# Antibody mutations at a strand surface of 5-hydroxyisourate hydrolase

An arginine on a strand of the target, 5-hydroxyisourate hydrolase, stood out at the binding site, where acidic and aromatic side chains of an antibody Fv surrounded it. All structures and binding effects were computed, not measured.

Target sequence: MAGITTHVLDLANGRPMAGVRIELFDLGTTPPTLLAQALSNADGRTDEPMLAAQAARPGDFELRFAVGEHFKDSNALAEVVPVRFTVFDPTQHYHVPLLCSPWCFSTYRGS

Starting antibody: VH: QVQLVQSGAEVKKPGSSVKVSCKASGGTLSNSVIHWVRQAPGQGLEWMGEIFMPTGFKDYNQRFKGRVTITADESTSTAYMELSSLRSEDTAVYYCARRELGDTSYYLDIWGQGTLVTVSS VL: DIVMTQTPLSLSVTPGQPASISCRSSQSLLNQYGENDLHWYLQKPGQSPQLLIYEASNRFSGVPDRFSGSGSGTDFTLKISRVEAEDVGVYYCMQTLNFKLTFGQGTKLEIK

Predicted structure:
């Protein structure tokens, strides 16, 4: 199903990270357009897609993850982690998770 | 040019609620984030929460969680902040302010005139 | 929460003389784009706050060039090269790094 979804996981233990503020931007405008905001739930996911299937479109997008409060007192690498990605075919689903720790983060595109 | 116009001053008794409005004039708040910030007499500024007007997504300062409700009516370009279970410590000027939208900038560029809420027994 | 600490809390300045206000944060405000998410506001008597400087060093539109901001990371400074009577009020620094806005305590500027 088309649209944009995400998932936030603690890299060290594979556990979901709840309460993470997430914002989605469309980078096709100047300044970028804010499309959605969410807090990650108990499963580390969002209760609604970050971008619903009917709003899907090609372009460059950025998810911003406010992970620093999860890692306070850990001398974290970043308070907010940006993840830029391109939607080439808006009929496809774009799942863009974040695996993070104080010192490292990783992302990939799921299917 | 957009201006934020707030509702008038209020005097309230402890235990009651207050609802402050913030309306755009000379434009709309479509695609805007509205923040609420308060200032007790002779004190500094304290962030209360925010709302994204198009979606109604809200986030709150944890200190006010459970007492603050932020809402919006996009069709009238009006945001609202309701504070319940009022105490004398809630006497303050309450401001709404617009967040500048940009790639990395989150500053507040337009502020309402402020609404004085006095809580006295 | 990111704690913002301003010094001094009060400042009395002869007109035409410089003024300097310091703001410190409990953690670095440098974001992943190399920008400092630190902003300066002036609240004139009886008015709402107005933006002076954004991202530590950029003057907002219409702000006189006697105002300048500097600093990076945890330490920031607002300078007024020549204080004028209209500059009276309370100056606040504010951070926007983590979407949970926090302000310094304010610095009251008065004319001697």

Numbering ran sequentially along each chain. The arginine, target R21, formed salt bridges with heavy-chain E50 and D59 and lay against heavy-chain F57 and light-chain F99. Each variant was compared with the parent sequence, the best design at that point.

## Heavy-chain F57P

In CDR-H2, F57 rested against target R21, Q37, A38 and L39. Proline sent computed binding sharply down. No reliable complex emerged, perhaps because proline removes the aromatic surface and constrains the backbone.

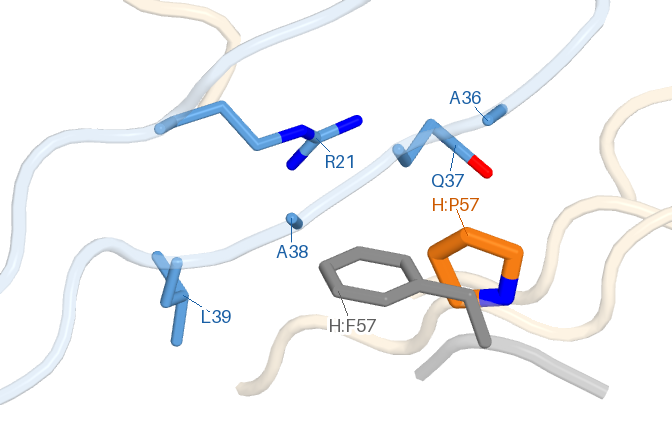
Heavy-chain F57P overlaid on the parent pose, with the old side chain gray, the new one orange and target R21, Q37, A38 and L39 blue. Dashes in these pictures mark polar contacts in a single prediction; a bond that most other predictions lack is treated as absent in the text.

## Light-chain Q32Y

Q32 in CDR-L1 touched target A78 and P82. The tyrosine variant was predicted to bind more tightly and became the parent sequence. Its ring met target P82 and F105, nonpolar partners that probably suited it, while light-chain Y33 gained packing and a hydrogen bond with target R84.

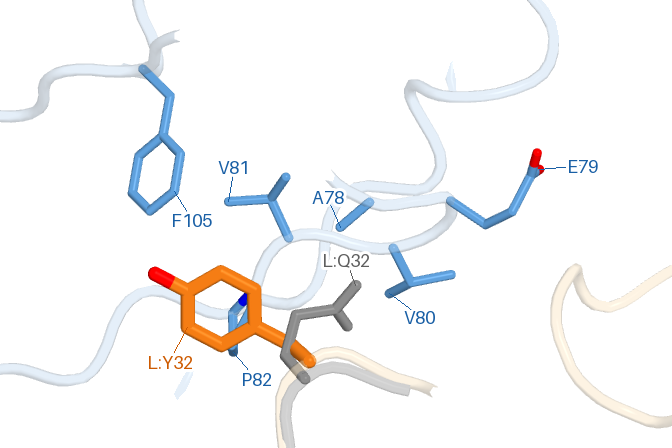
Light-chain Q32Y beside target A78, P82 and F105.

## Heavy-chain F57L and light-chain N98G

Heavy-chain F57 covered target R21 and Q37 through L39, whereas light-chain N98 grazed target E79 and V80. The pair was predicted to destabilize the complex severely. The antibody could not be placed reliably, and either lost packing or glycine's flexibility could have been responsible.

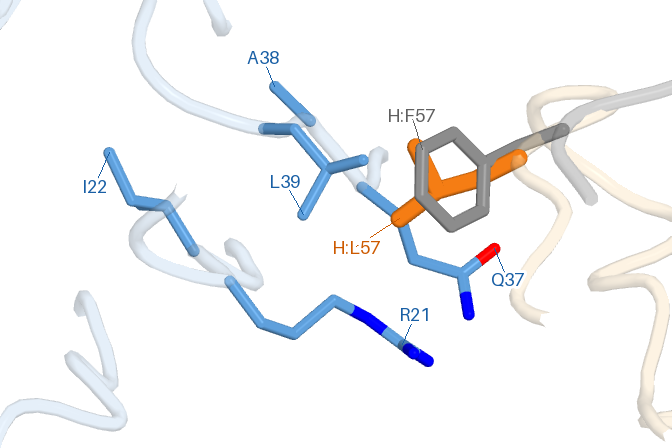
Heavy-chain F57L overlaid on the parent pose near target R21, Q37 and L39.

## Heavy-chain D103E and Y106Q

In CDR-H3, D103 brushed target P32, while Y106 hydrogen-bonded to target E23 and R64 and touched F25. Computed binding held about level. E103 contacted target P32, made a backbone hydrogen bond with R64 and formed a salt bridge with R84, but Q106 scarcely reached the target. Heavy-chain F57 and light-chain Y33 also lost some packing, so gains and losses may have cancelled.

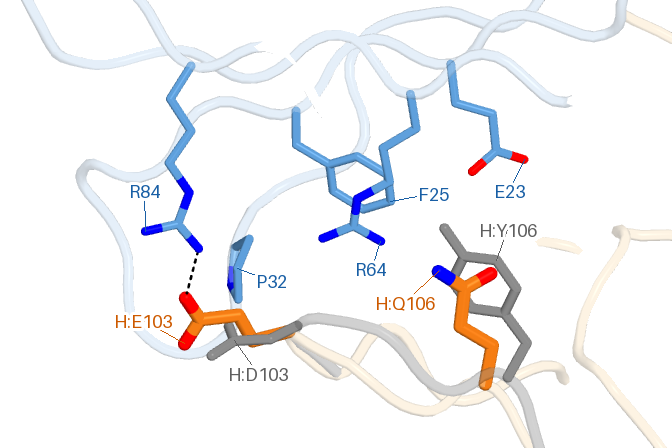
Heavy-chain D103E and Y106Q with target E23, F25, P32, R64 and R84.

## Light-chain E35Y

E35 in CDR-L1 had no persistent target contact. Tyrosine was expected to make little difference and was not kept. It likewise found no partner, although light-chain Y33 lost its interactions with target R84.

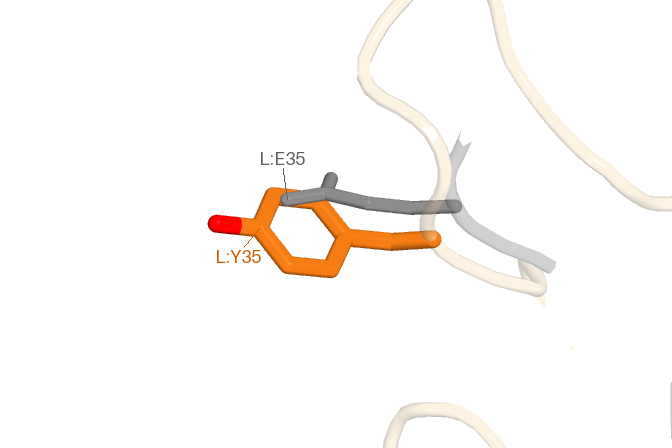
Light-chain E35Y, with no target residue near enough to show.

## Light-chain K100R

K100 in CDR-L3 formed a salt bridge with target E69. Predicted binding was essentially unchanged with arginine. The new side chain only skimmed target L39 and E69, suggesting that the bridge contributed little.

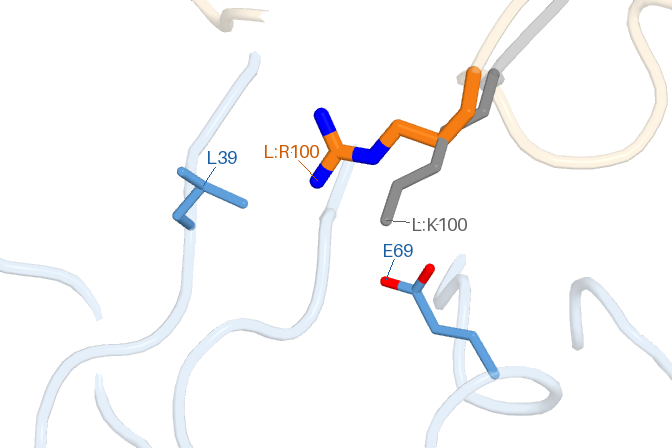
Light-chain K100R near target L39 and E69.

## Heavy-chain F57W and G102D

F57 lay across target R21 and Q37 through L39, and G102 lightly touched target P31 and P32. Together the mutations were expected to hurt greatly. No dependable binding geometry was found; the larger ring or the added charge may have fitted poorly, but their effects were not separated.

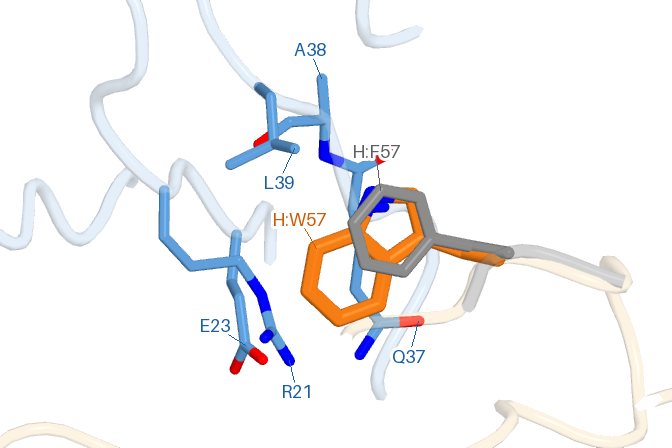
Heavy-chain F57W overlaid on the parent pose near target R21, Q37 and L39.

## Light-chain L97R

L97 in CDR-L3 leaned against target E79. With arginine, computed binding went far down. The complex became uncertain despite the prospect of pairing opposite charges, so leucine's compact, nonpolar shape may have mattered more.

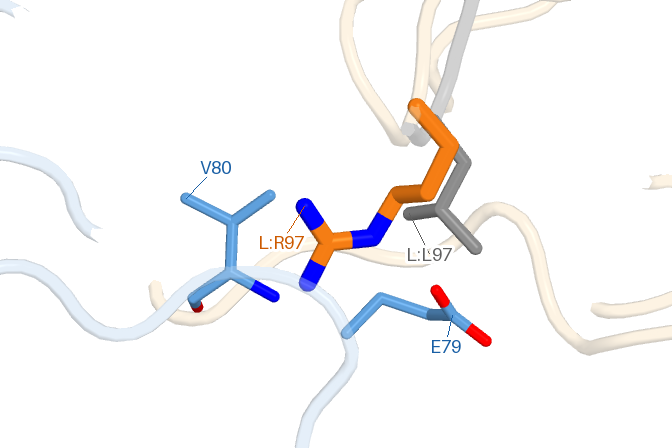
Light-chain L97R beside target E79 and V80.

## Heavy-chain L101N and light-chain E35Y

Heavy-chain L101 contacted target L34, while light-chain E35 had no steady partner. This variant was predicted to stabilize the complex, and both mutations were carried forward. N101 kept the contact with target L34 and added a hydrogen bond to its backbone. Because E35Y alone had been neutral, asparagine was the likelier contributor, although a joint effect remained possible.

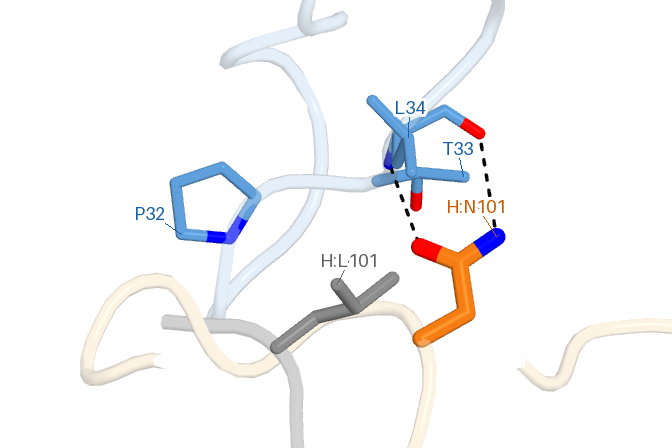
Heavy-chain L101N near target P32, T33 and L34, with the earlier antibody overlaid on the new pose.

## Heavy-chain Y106H

Y106 lay against target E23 and hydrogen-bonded to both E23 and R64. The histidine variant was predicted to bind more weakly. H106 made only glancing contact with those residues, and light-chain Y33 lost packing against target R84. A smaller, more polar ring may have suited this space less well.

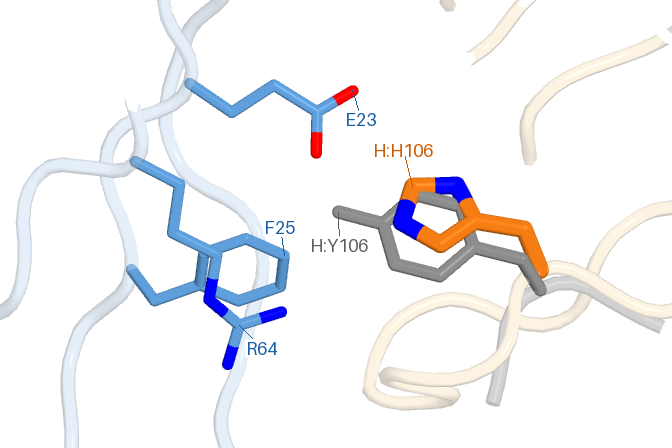
Heavy-chain Y106H with target E23, F25 and R64.

## Heavy-chain F57N

F57 still spanned target R21, Q37, A38 and L39. Computed binding dropped steeply with asparagine. N57 retained only the contact with target Q37, and light-chain Y33 lost packing against target R84. The small amide apparently could not replace a broad phenyl face.

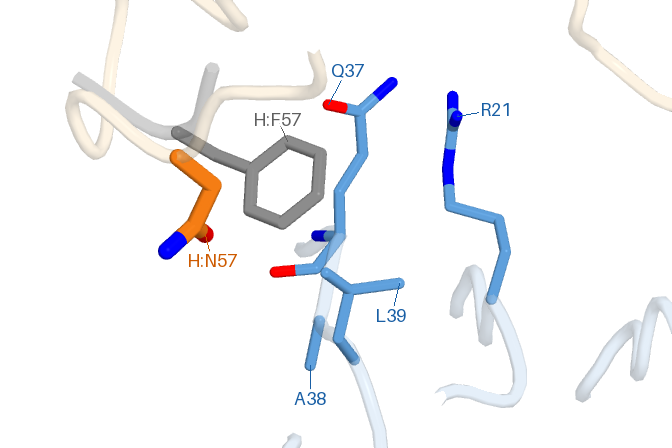
Heavy-chain F57N beside target R21, Q37, A38 and L39.

## Heavy-chain N101S

N101 touched target L34 and hydrogen-bonded to its backbone. Serine left predicted binding about the same, and asparagine was retained. S101 made no lasting target contact, which cast doubt on that hydrogen bond as the source of the earlier gain.

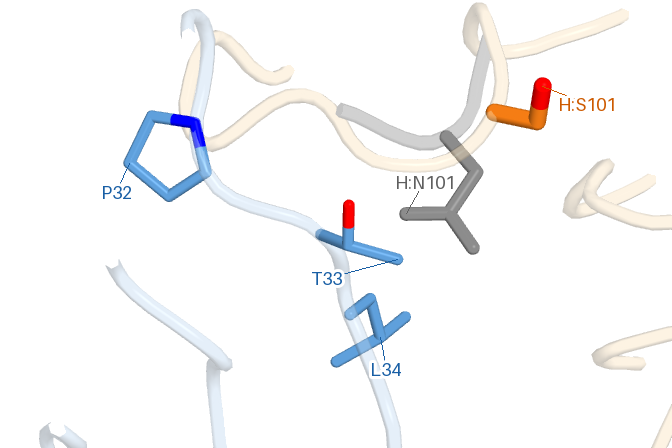
Heavy-chain N101S near target P32, T33 and L34.

## Heavy-chain F52W

F52 in CDR-H2 sat against target L34 and Q37. Tryptophan was predicted to destabilize the complex strongly. No trustworthy arrangement resulted, possibly because the double ring was too large for the space.

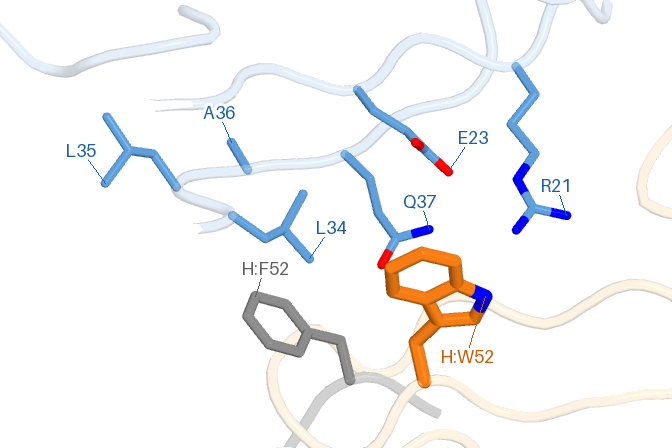
Heavy-chain F52W with target L34, L35, A36 and Q37.

## Heavy-chain Y106F

Y106 contacted target E23 and made hydrogen bonds to it and to target R64. Removing the hydroxyl sent computed binding up, and this variant became the parent sequence.

F106 itself had no steady target contact. Elsewhere in the heavy chain, E50 gained a hydrogen bond to target Q37, F52 reached target L35 and D103 made a backbone hydrogen bond with target R64, while N101 lost its hold on target L34. The benefit seemed indirect, with a nonpolar ring perhaps letting the loops settle differently.

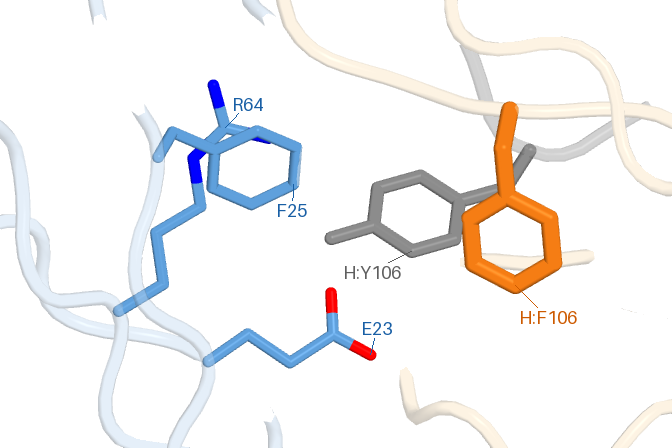
Heavy-chain Y106F near target E23, F25 and R64.

## Heavy-chain N101F

N101 now only brushed target F25, P31, P32 and L34. Phenylalanine was expected to hurt severely. The binding mode was unresolved; since leucine, asparagine and serine had all been accommodated, the rigid ring may have caused crowding.

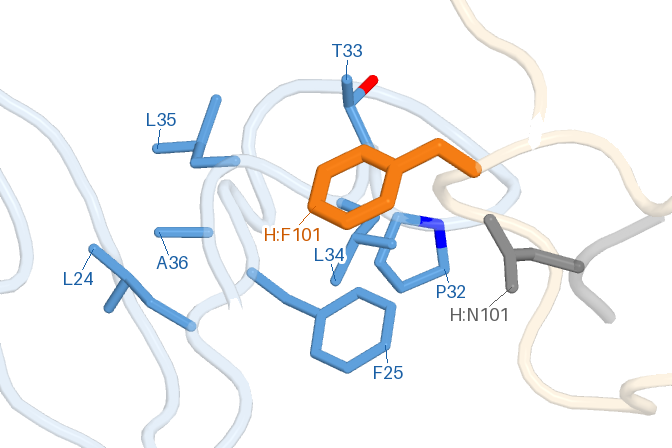
Heavy-chain N101F overlaid on the parent pose near target F25, P32 and L34.

## Heavy-chain F52M and light-chain F99W

Heavy-chain F52 contacted target L34, L35 and Q37, and light-chain F99 nestled among target R21, E23, A66 and V80. The variant was predicted to bind far more weakly. It yielded no reliable structure, and either mutation could have disrupted a close aromatic fit.

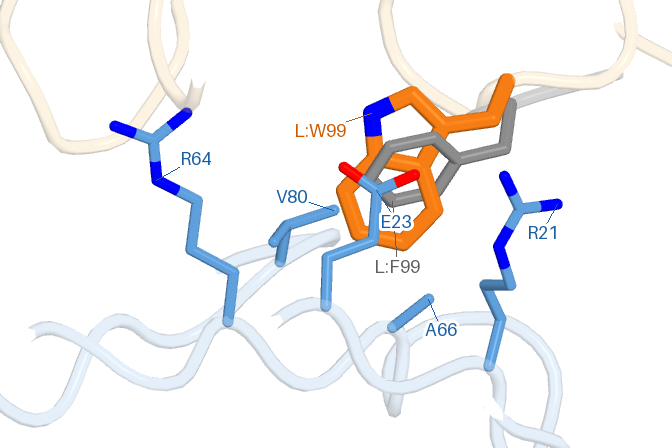
Light-chain F99W overlaid on the parent pose among target R21, E23, A66 and V80.

## Heavy-chain D103Y

D103 made a backbone hydrogen bond with target R64. Computed binding hardly moved with tyrosine, so aspartate stayed. Y103 preserved the bond and added contact with target P32. Reliance on the backbone could explain why aspartate, glutamate and tyrosine were all tolerated.

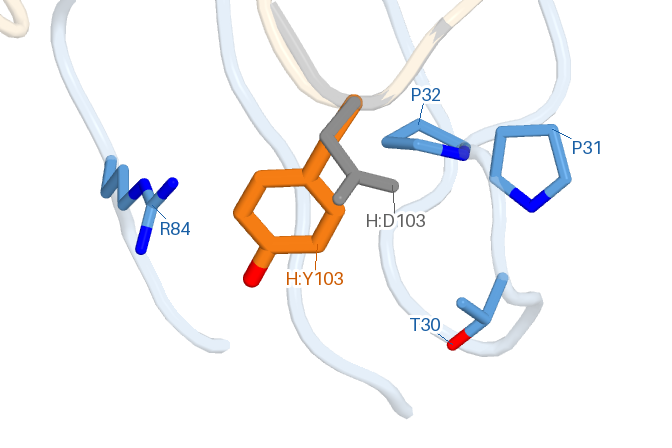
Heavy-chain D103Y near target T30, P31, P32 and R84.

## Heavy-chain L101N and Y106F with light-chain Q32Y and E35Y

The best design carried these four mutations and was predicted, with a confidently modelled interface, to bind far more tightly than the starting antibody.

Final antibody: VH: QVQLVQSGAEVKKPGSSVKVSCKASGGTLSNSVIHWVRQAPGQGLEWMGEIFMPTGFKDYNQRFKGRVTITADESTSTAYMELSSLRSEDTAVYYCARRENGDTSFYLDIWGQGTLVTVSS VL: DIVMTQTPLSLSVTPGQPASISCRSSQSLLNYYGYNDLHWYLQKPGQSPQLLIYEASNRFSGVPDRFSGSGSGTDFTLKISRVEAEDVGVYYCMQTLNFKLTFGQGTKLEIK

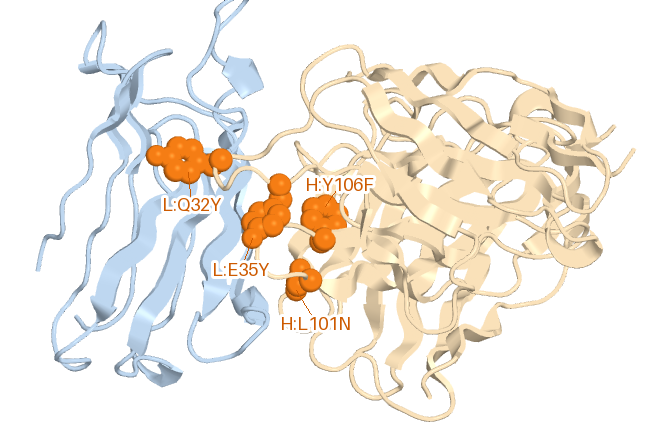
The final complex, with the target pale blue, the antibody pale orange and the mutated side chains as orange spheres.

The predictions favored an interface built around target R21, with acidic partners at heavy-chain 50 and 59 and phenylalanines at heavy-chain 57 and light-chain 99. Nearby, heavy-chain F52 covered target L34, L35 and Q37, and heavy-chain R99 paired with target E23. Those salt bridges were never probed by mutation, nor were the hydrogen bonds from light-chain Y33 to target E62 and R84.

Tyrosine was preferred at light-chain 32, against target P82 and F105, as were leucine at light-chain 97 and phenylalanine at heavy-chain 106. Heavy-chain 101 accepted small polar residues, and heavy-chain 103 was permissive. The predictions argued against replacing the contacting phenylalanines, even with larger aromatics, although light-chain F99 was changed only in combination. They also disfavored arginine at light-chain 97, histidine at heavy-chain 106 and a bulky ring at heavy-chain 101.